# Tuning a nanobody against a sunflower protein

The target is a sunflower (Helianthus annuus) sequence assigned to the pyruvate/phosphoenolpyruvate kinase-like domain superfamily, possibly one domain of a larger protein.

Target sequence: MRCCTDELRVRAEELFRTATRDVKHYVEFWKQVPPTEPYRVILGDVRDKLYKTRERARHLLAHDISDVPEETN

The binder is a 122-residue nanobody, numbered sequentially rather than by an antibody scheme.

Starting sequence: QVQLAESGGGLVQAGGSLRLSCAASGRTSSLYVMGWFRQAPGKERDFVAGISLDSGNTYYADSVKGRFTITRDNYKNTLYLQMDSLKPEDTAVYYCKGLYRDSSTGKFEHVWGQGTLVTVSS

Predicted starting complex, target first:
């Protein structure tokens, strides 16, 4: 049980770090698109998905690990 | 790397219909958005329609709403644009555009196809 829990924790930490990086890069990209572009609305959907992915990874860490280092920005 | 290839353009009379295809190849799992843009002679490239590949949400320019339909075949990695009730004003080169994440840099990039010409005669 400890071995499987440690693997899940490591994977969840990797997922959180990757999702956090993707959010950072995407927001930087998205902010450069002019707000008047109709295409920017579609790009907002992608931003929202990336936020949700990061939150899912954070949720996994909170359920499996009581003391989880937060990797942000 | 993602590559896009359009097909299906041609000459059609006003009121007619045409279906464009955009085949994606390469690292297609890295795609987040696909869409159609068009460029009439002497004009800027304008947005036509787009689809978010995760949610399936679709978006249309006002000038094509009710006449054009964007769809995607996930199994073939192909984007379609069904164009009905075509008008001479729809004459343009139509481009497929993709938004993907470059796995080596983590950055988000656009990719364009080569374009396919649609001519609508009166």
């Amino acid at each position: 049980m400890r071995c499987c829990t440690d693997e899940l924790r490591v994977r969840a930490e990797e997922l959180f770090r990757t999702a956090t990086r993707d959010v950072k890069h995407y927001v930087e990209f998205w902010k450069q698109v002019p707000p008047t572009e109709p295409y920017r609305v579609i790009l907002g959907d992608v931003r929202d998905k990336l936020y949700k992915t990061r939150e899912r990874a954070r949720h996994l860490l909170a359920h499996d690990i009581s003391d989880v280092p937060e990797e942000t920005n | 790397q993602v590559q896009l290839a359009e097909s299906g353009g041609g000459l059609v009379q006003a009121g007619g219909s045409l279906r464009l295809s955009c085949a994606a190849s390469g690292r297609t799992s890295s795609l987040y958005v696909m869409g159609w843009f068009r460029q009439a002679p002497g004009k800027e490239r304008d947005f036509v329609a787009g689809i978010s590949l995760d949610s399936g949400n679709t978006y249309y320019a006002d000038s094509v709403k009710g006449r054009f339909t964007i769809t995607r075949d996930n199994y073939k990695n192909t984007l379609y644009l069904q164009m009905d009730s075509l008008k001479p004003e729809d004459t343009a080169v139509y481009y497929c555009k993709g938004l993907y994440r470059d796995s080596s840099t983590g950055k988000f990039e656009h990719v364009w196809g080569q374009g396919t010409l649609v001519t609508v005669s009166s």

The target site comprises helical residues from R21 to F29 and from Y39 to L50, plus loop residues E37 and P38. The nanobody meets it with its binding loops (CDR1, CDR2 and CDR3) and part of its framework.

All structures and binding changes here are computed, not measured. Each mutant is built on, and compared with, the best design so far: the incumbent.

## 1. Y59W

My guess from the modelling is that Y59W leaves binding about unchanged. In CDR2, tyrosine rests on target V41 and I42 and hydrogen-bonds to D45. Tryptophan keeps that packing and leans on D45 without the bond, which appears dispensable. The starting design stays.

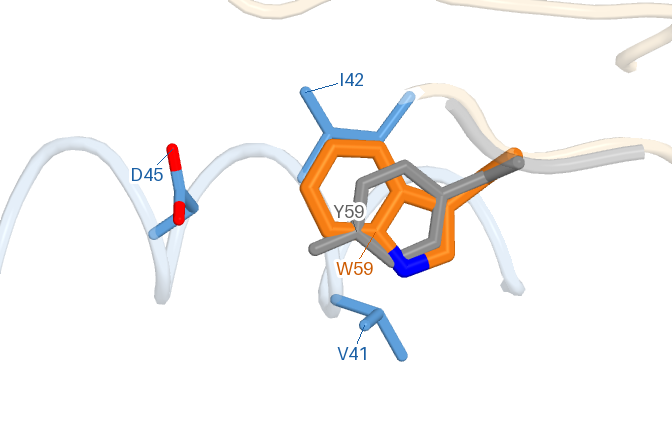
Y59W, with the old side chain in gray, the new one in orange, and target V41, I42 and D45 in blue. Here and below, any dashes link polar atoms that lie close in one sampled model; the text goes by what most predictions agree on, which may be fewer bonds.

## 2. V33Y

The V33Y form is predicted to grip the target less tightly. This CDR1 valine nestles against target Y39 and I42. Tyrosine may be too bulky there, but the mutant cannot be placed reliably, so that is conjecture. Valine stays.

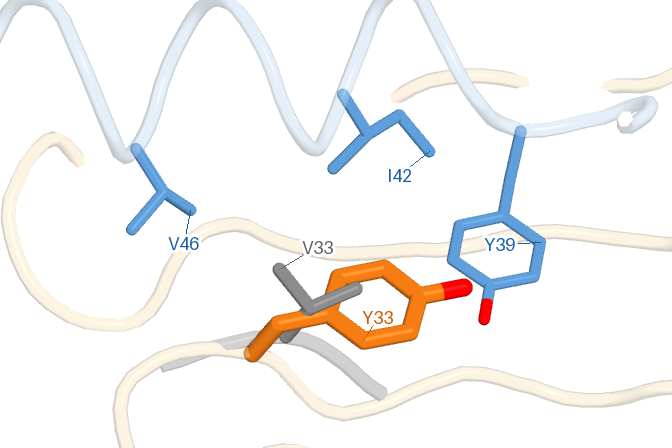
V33Y beside target Y39, I42 and V46.

## 3. S55R

Following S55R, predicted binding is essentially unaltered. The CDR2 serine only grazes target D45. Arginine brings its positive charge near target K52, while binder S52 settles against D45. These effects may offset each other, and the substitution is dropped.

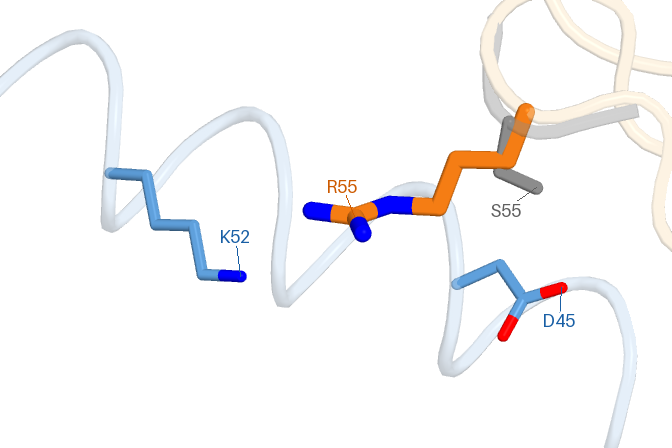
S55R with target D45 and K52.

## 4. Y59I

In predicted binding, Y59I puts the binder on par with the incumbent. Isoleucine gives up the bond to target D45 but keeps V41 and I42 and adds P38, while binder F47 loses contact with I42. It looks like an even trade, so tyrosine remains.

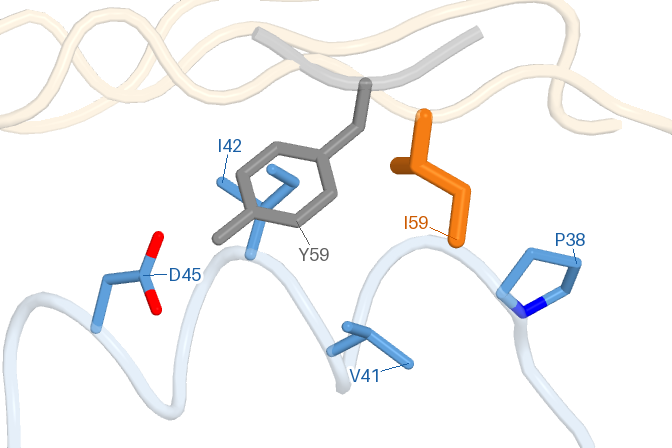
Y59I among target P38, V41, I42 and D45.

## 5. H110F

My reading of the prediction is that H110F strengthens binding. The CDR3 histidine lies against target F29 and Y39, hydrogen-bonding to the latter. Phenylalanine forfeits the bond, keeps both rings as neighbours and also reaches target L43. This greasy patch seems to prefer a nonpolar ring. H110F is carried forward.

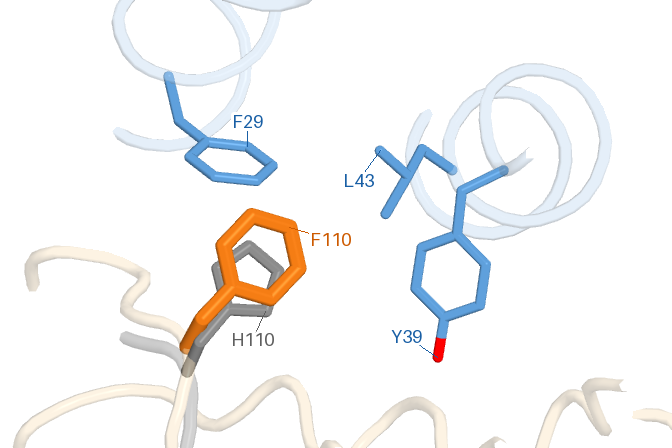
H110F with target F29, Y39 and L43.

## 6. R101Q

The R101Q form is modelled as gripping more tightly. In CDR3, arginine makes a salt bridge with target D22 but sits near the likewise positive R21. Neutral glutamine hydrogen-bonds to D22, probably keeping a useful partner without the repulsion. Meanwhile, binder S52 and S55 replace Y59 in bonding to target D45. R101Q joins the incumbent.

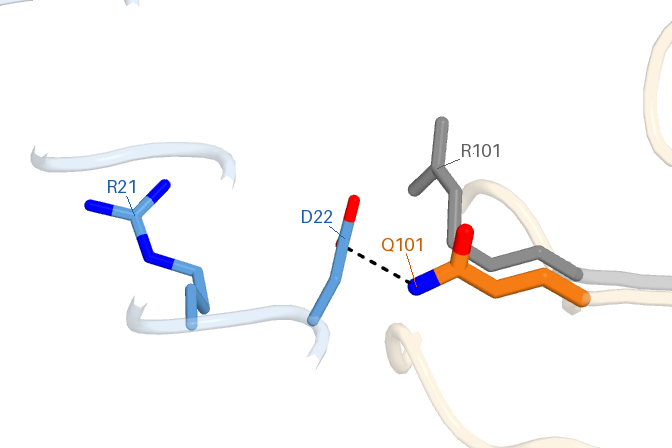
R101Q beside target R21 and D22.

## 7. Y59Q

After Y59Q, computed binding is much the same. Glutamine preserves the packing on target V41 and I42 and hydrogen-bonds to the P38 backbone. Binder D54 gains a salt bridge to target K49, but binder K97 loses its bridge to E37, and framework F37 leaves target P38. The incumbent stands.

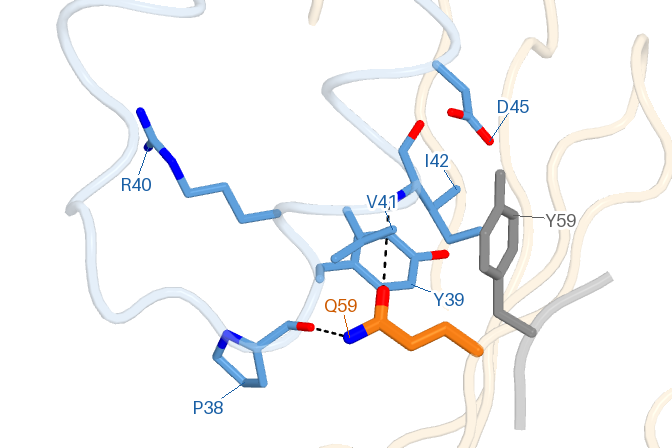
Y59Q with target P38, Y39, R40, V41, I42 and D45.

## 8. K97M

For target binding, K97M is expected to match the incumbent. The CDR3 lysine bridges to target E37 and meets Y39 through packing and a backbone hydrogen bond. Methionine holds no lasting contact; binder V33 and G35 also let go of target Y39, and binder F37 of P38. The contacts do not explain why this costs so little. Lysine is retained.

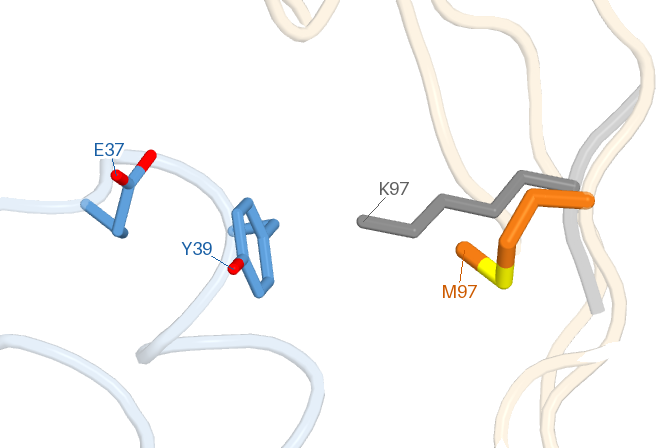
K97M near target E37 and Y39.

## 9. K97L

Going by the model, my guess is that K97L greatly weakens binding. No trustworthy pose emerges for this mutant. Losing lysine's contacts with target E37 and Y39 cannot be the whole reason, since methionine loses them too. Perhaps branched leucine fits poorly where flexible, unbranched chains manage. It is discarded.

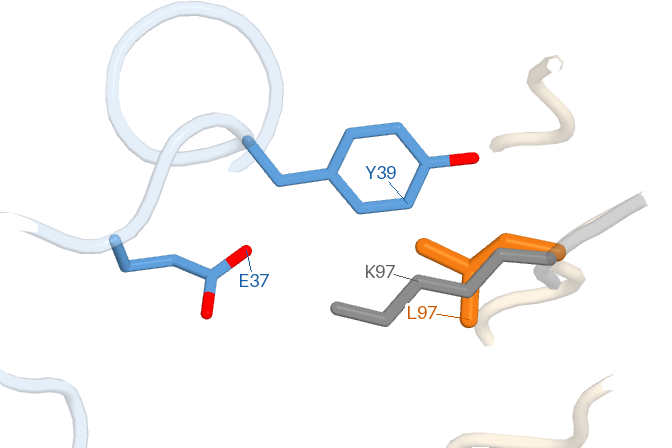
K97L laid onto the earlier design's pose, with target E37 and Y39.

## 10. L99G

The L99G form has a far looser predicted grip. This CDR3 leucine presses against target Y26 and F29, and glycine has no side chain to do the job. Binder F37 also loses target P38. A new salt bridge from binder D54 to target K49 apparently cannot repay the missing hydrophobic packing, so leucine stays.

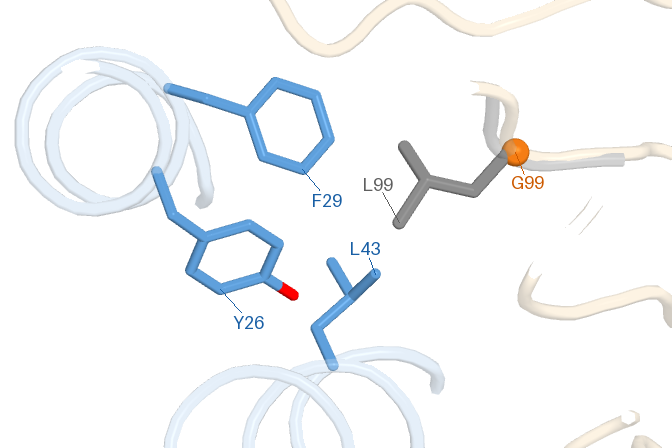
L99G with target Y26, F29 and L43.

## 11. G106T

Following G106T, modelled binding hardly moves. The CDR3 glycine just brushes target H25, whereas threonine hydrogen-bonds to it and touches R21. Binder D54 and K107 gain contacts with target K49 and H25, while binder F37 and S55 lose theirs with P38 and D45. The changes may cancel, and threonine is not kept.

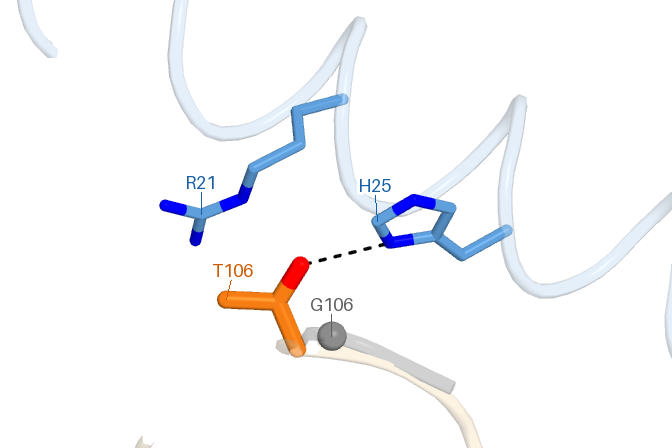
G106T beside target R21 and H25.

## 12. S55T

In terms of computed binding, S55T is level with the incumbent. Threonine fails to keep serine's hydrogen bond to target D45, and binder S52 loses its own. Binder Y59 bonds to D45 again, suggesting that this acid can swap partners cheaply. Serine remains.

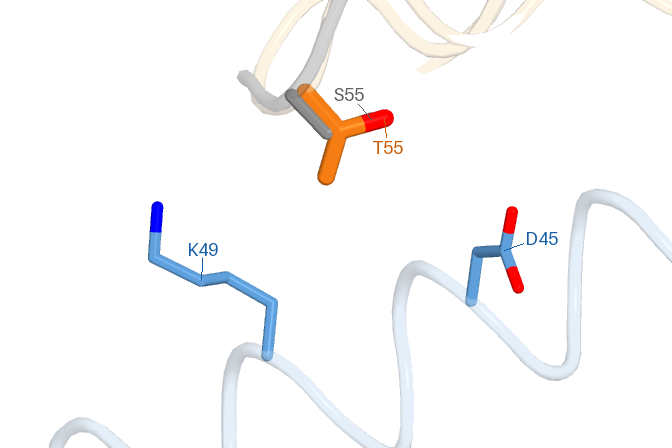
S55T with target D45 and K49.

## 13. G106F

I expect from the model that G106F strengthens binding. Where glycine scarcely reaches the target, phenylalanine lies against R21 and H25. Threonine also reaches both without a net benefit, so the advantage plausibly comes from a broad ring meeting the flat groups of arginine and histidine. G106F is carried forward.

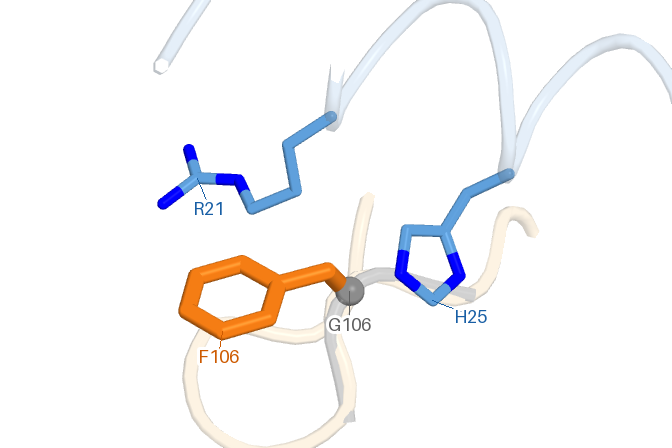
G106F with target R21 and H25.

## 14. N57P

The N57P form is predicted to hold on about as tightly. The CDR2 asparagine only skims target D45, and proline makes no consistent contact, while binder Y59 regains its bond to D45. Little seems to depend on this side chain, and the incumbent is unchanged.

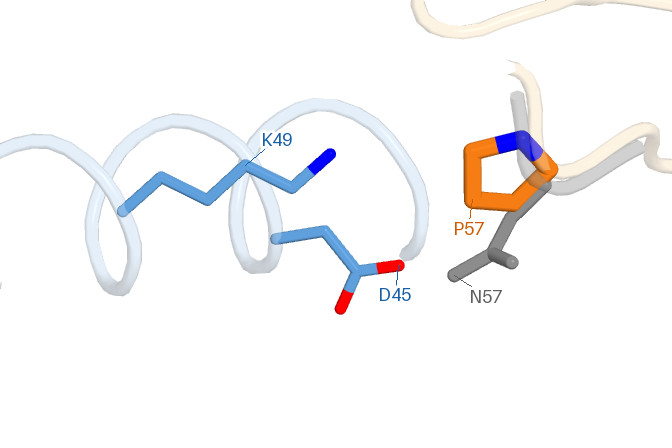
N57P near target D45 and K49.

## 15. F106R

With F106R, predicted binding is reduced. Arginine still lies against target R21 and H25 and even adds a salt bridge to D22. However, it places positive charge beside R21, much as binder R101 did. Repulsion and the loss of the ring probably outweigh the bridge. Phenylalanine stays.

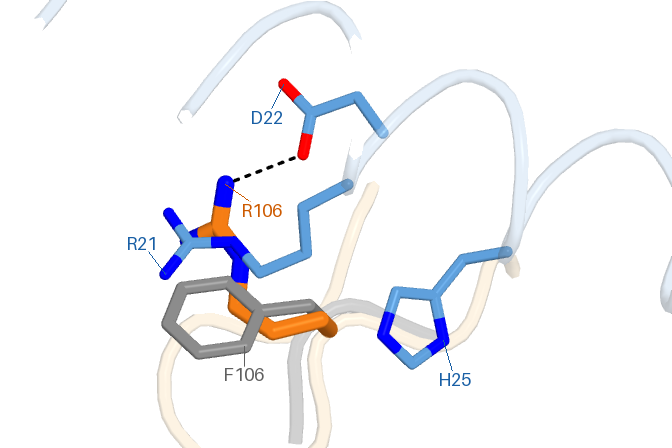
F106R among target R21, D22 and H25.

## 16. S55D

For modelled affinity, S55D leaves the binder on par with the incumbent. Serine's hydrogen bond to target D45 gives way to a salt bridge with K49, and binder F47 slips off target I42. An exposed charge pair often adds little because water competes for both partners, which may apply here. It is not adopted.

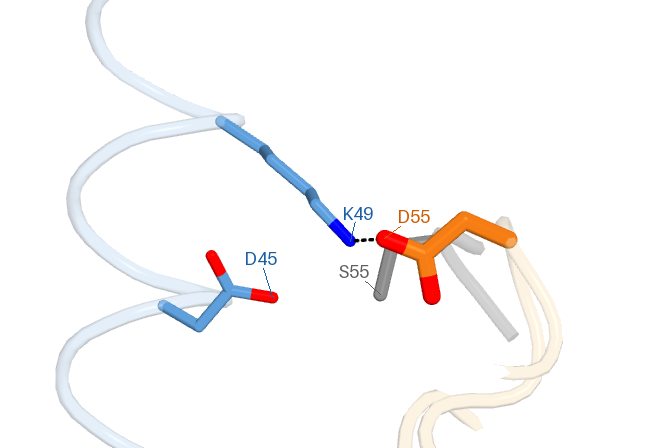
S55D beside target D45 and K49.

## 17. F106W

My guess from the computation is that F106W makes little difference to binding. Tryptophan covers target R21 and H25 as phenylalanine does, and binder Y59 recovers its bond to target D45. Either aromatic side chain seems to serve, so phenylalanine keeps its place.

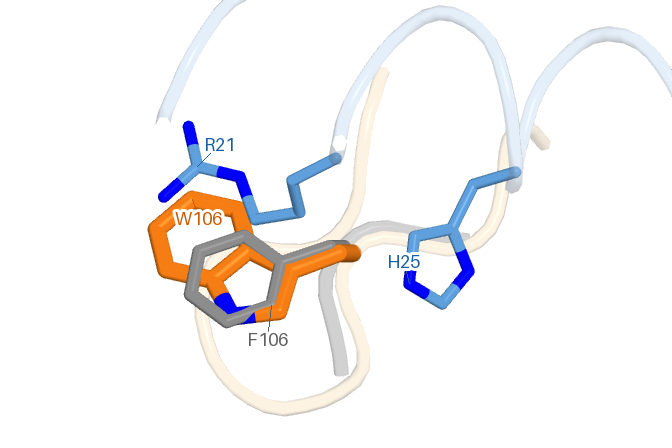
F106W with target R21 and H25.

## 18. F110Y

The F110Y form grips about as tightly in the model. Tyrosine keeps target F29 and Y39 but not L43. Binder F37, F47 and K97 also lose contacts with target P38, I42 and E37, respectively. These losses leave the tie unexplained, but suggest that touching L43 is not the sole reason phenylalanine beats histidine. F110 remains.

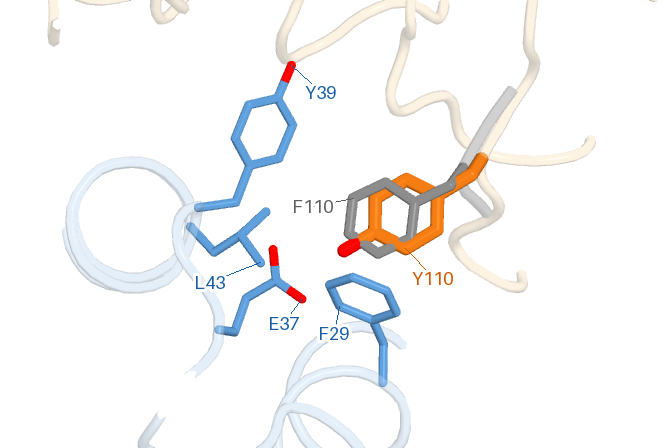
F110Y among target F29, E37, Y39 and L43.

## 19. I51L

Following I51L, predicted binding is effectively unaltered. Both isomers make only glancing contact with target I42 from CDR2, so moving the branch point probably changes little that the target encounters. Isoleucine stays.

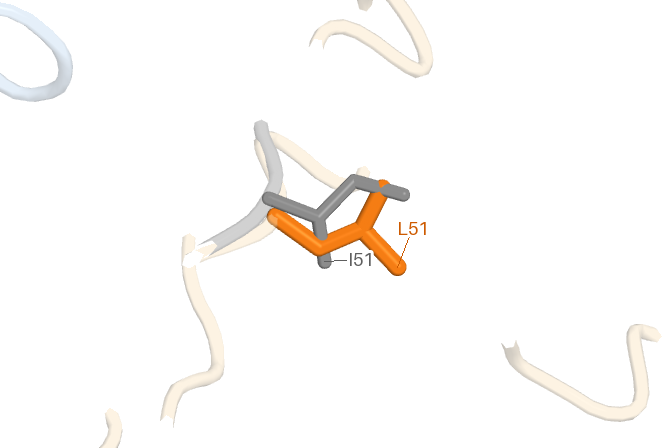
I51L, with no target residue close enough to draw.

## What the predictions favor

The best design combines H110F + R101Q + G106F, all in CDR3. It is predicted to bind far better than the start, and its interface is modelled with confidence.

Final sequence: QVQLAESGGGLVQAGGSLRLSCAASGRTSSLYVMGWFRQAPGKERDFVAGISLDSGNTYYADSVKGRFTITRDNYKNTLYLQMDSLKPEDTAVYYCKGLYQDSSTFKFEFVWGQGTLVTVSS

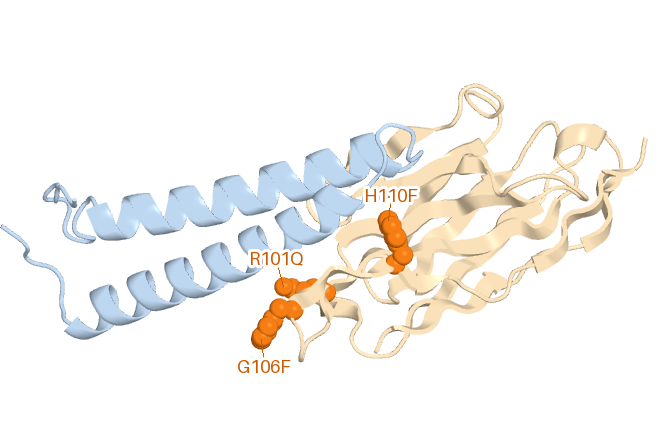
The final complex, with the target in pale blue, the binder in pale orange and the side chains of Q101, F106 and F110 as orange spheres.

The predictions favor a hydrophobic centre. Binder L99, F108 and F110 cover the patch formed by target Y26, F29 and Y39, while binder V33, F37 and F47 gather around target P38, Y39 and I42. Position 99 appears to need its nonpolar bulk, and 110 does better with phenylalanine or tyrosine than with histidine.

Near target R21, D22 and H25, they favor neutral side chains: a hydrogen-bonding glutamine at binder position 101 and an aromatic ring at 106. Arginine is less favored at both, despite its salt bridge.

The CDR2 edge, facing target D45 and K49, is tolerant: no substitution tried at binder positions 51, 55, 57 or 59 clearly changes predicted binding. Nearer the centre, fit seems to matter more. The predictions favor compact valine over tyrosine at binder position 33 and unbranched lysine or methionine at 97, and they weigh most heavily against leucine at 97 and glycine at 99.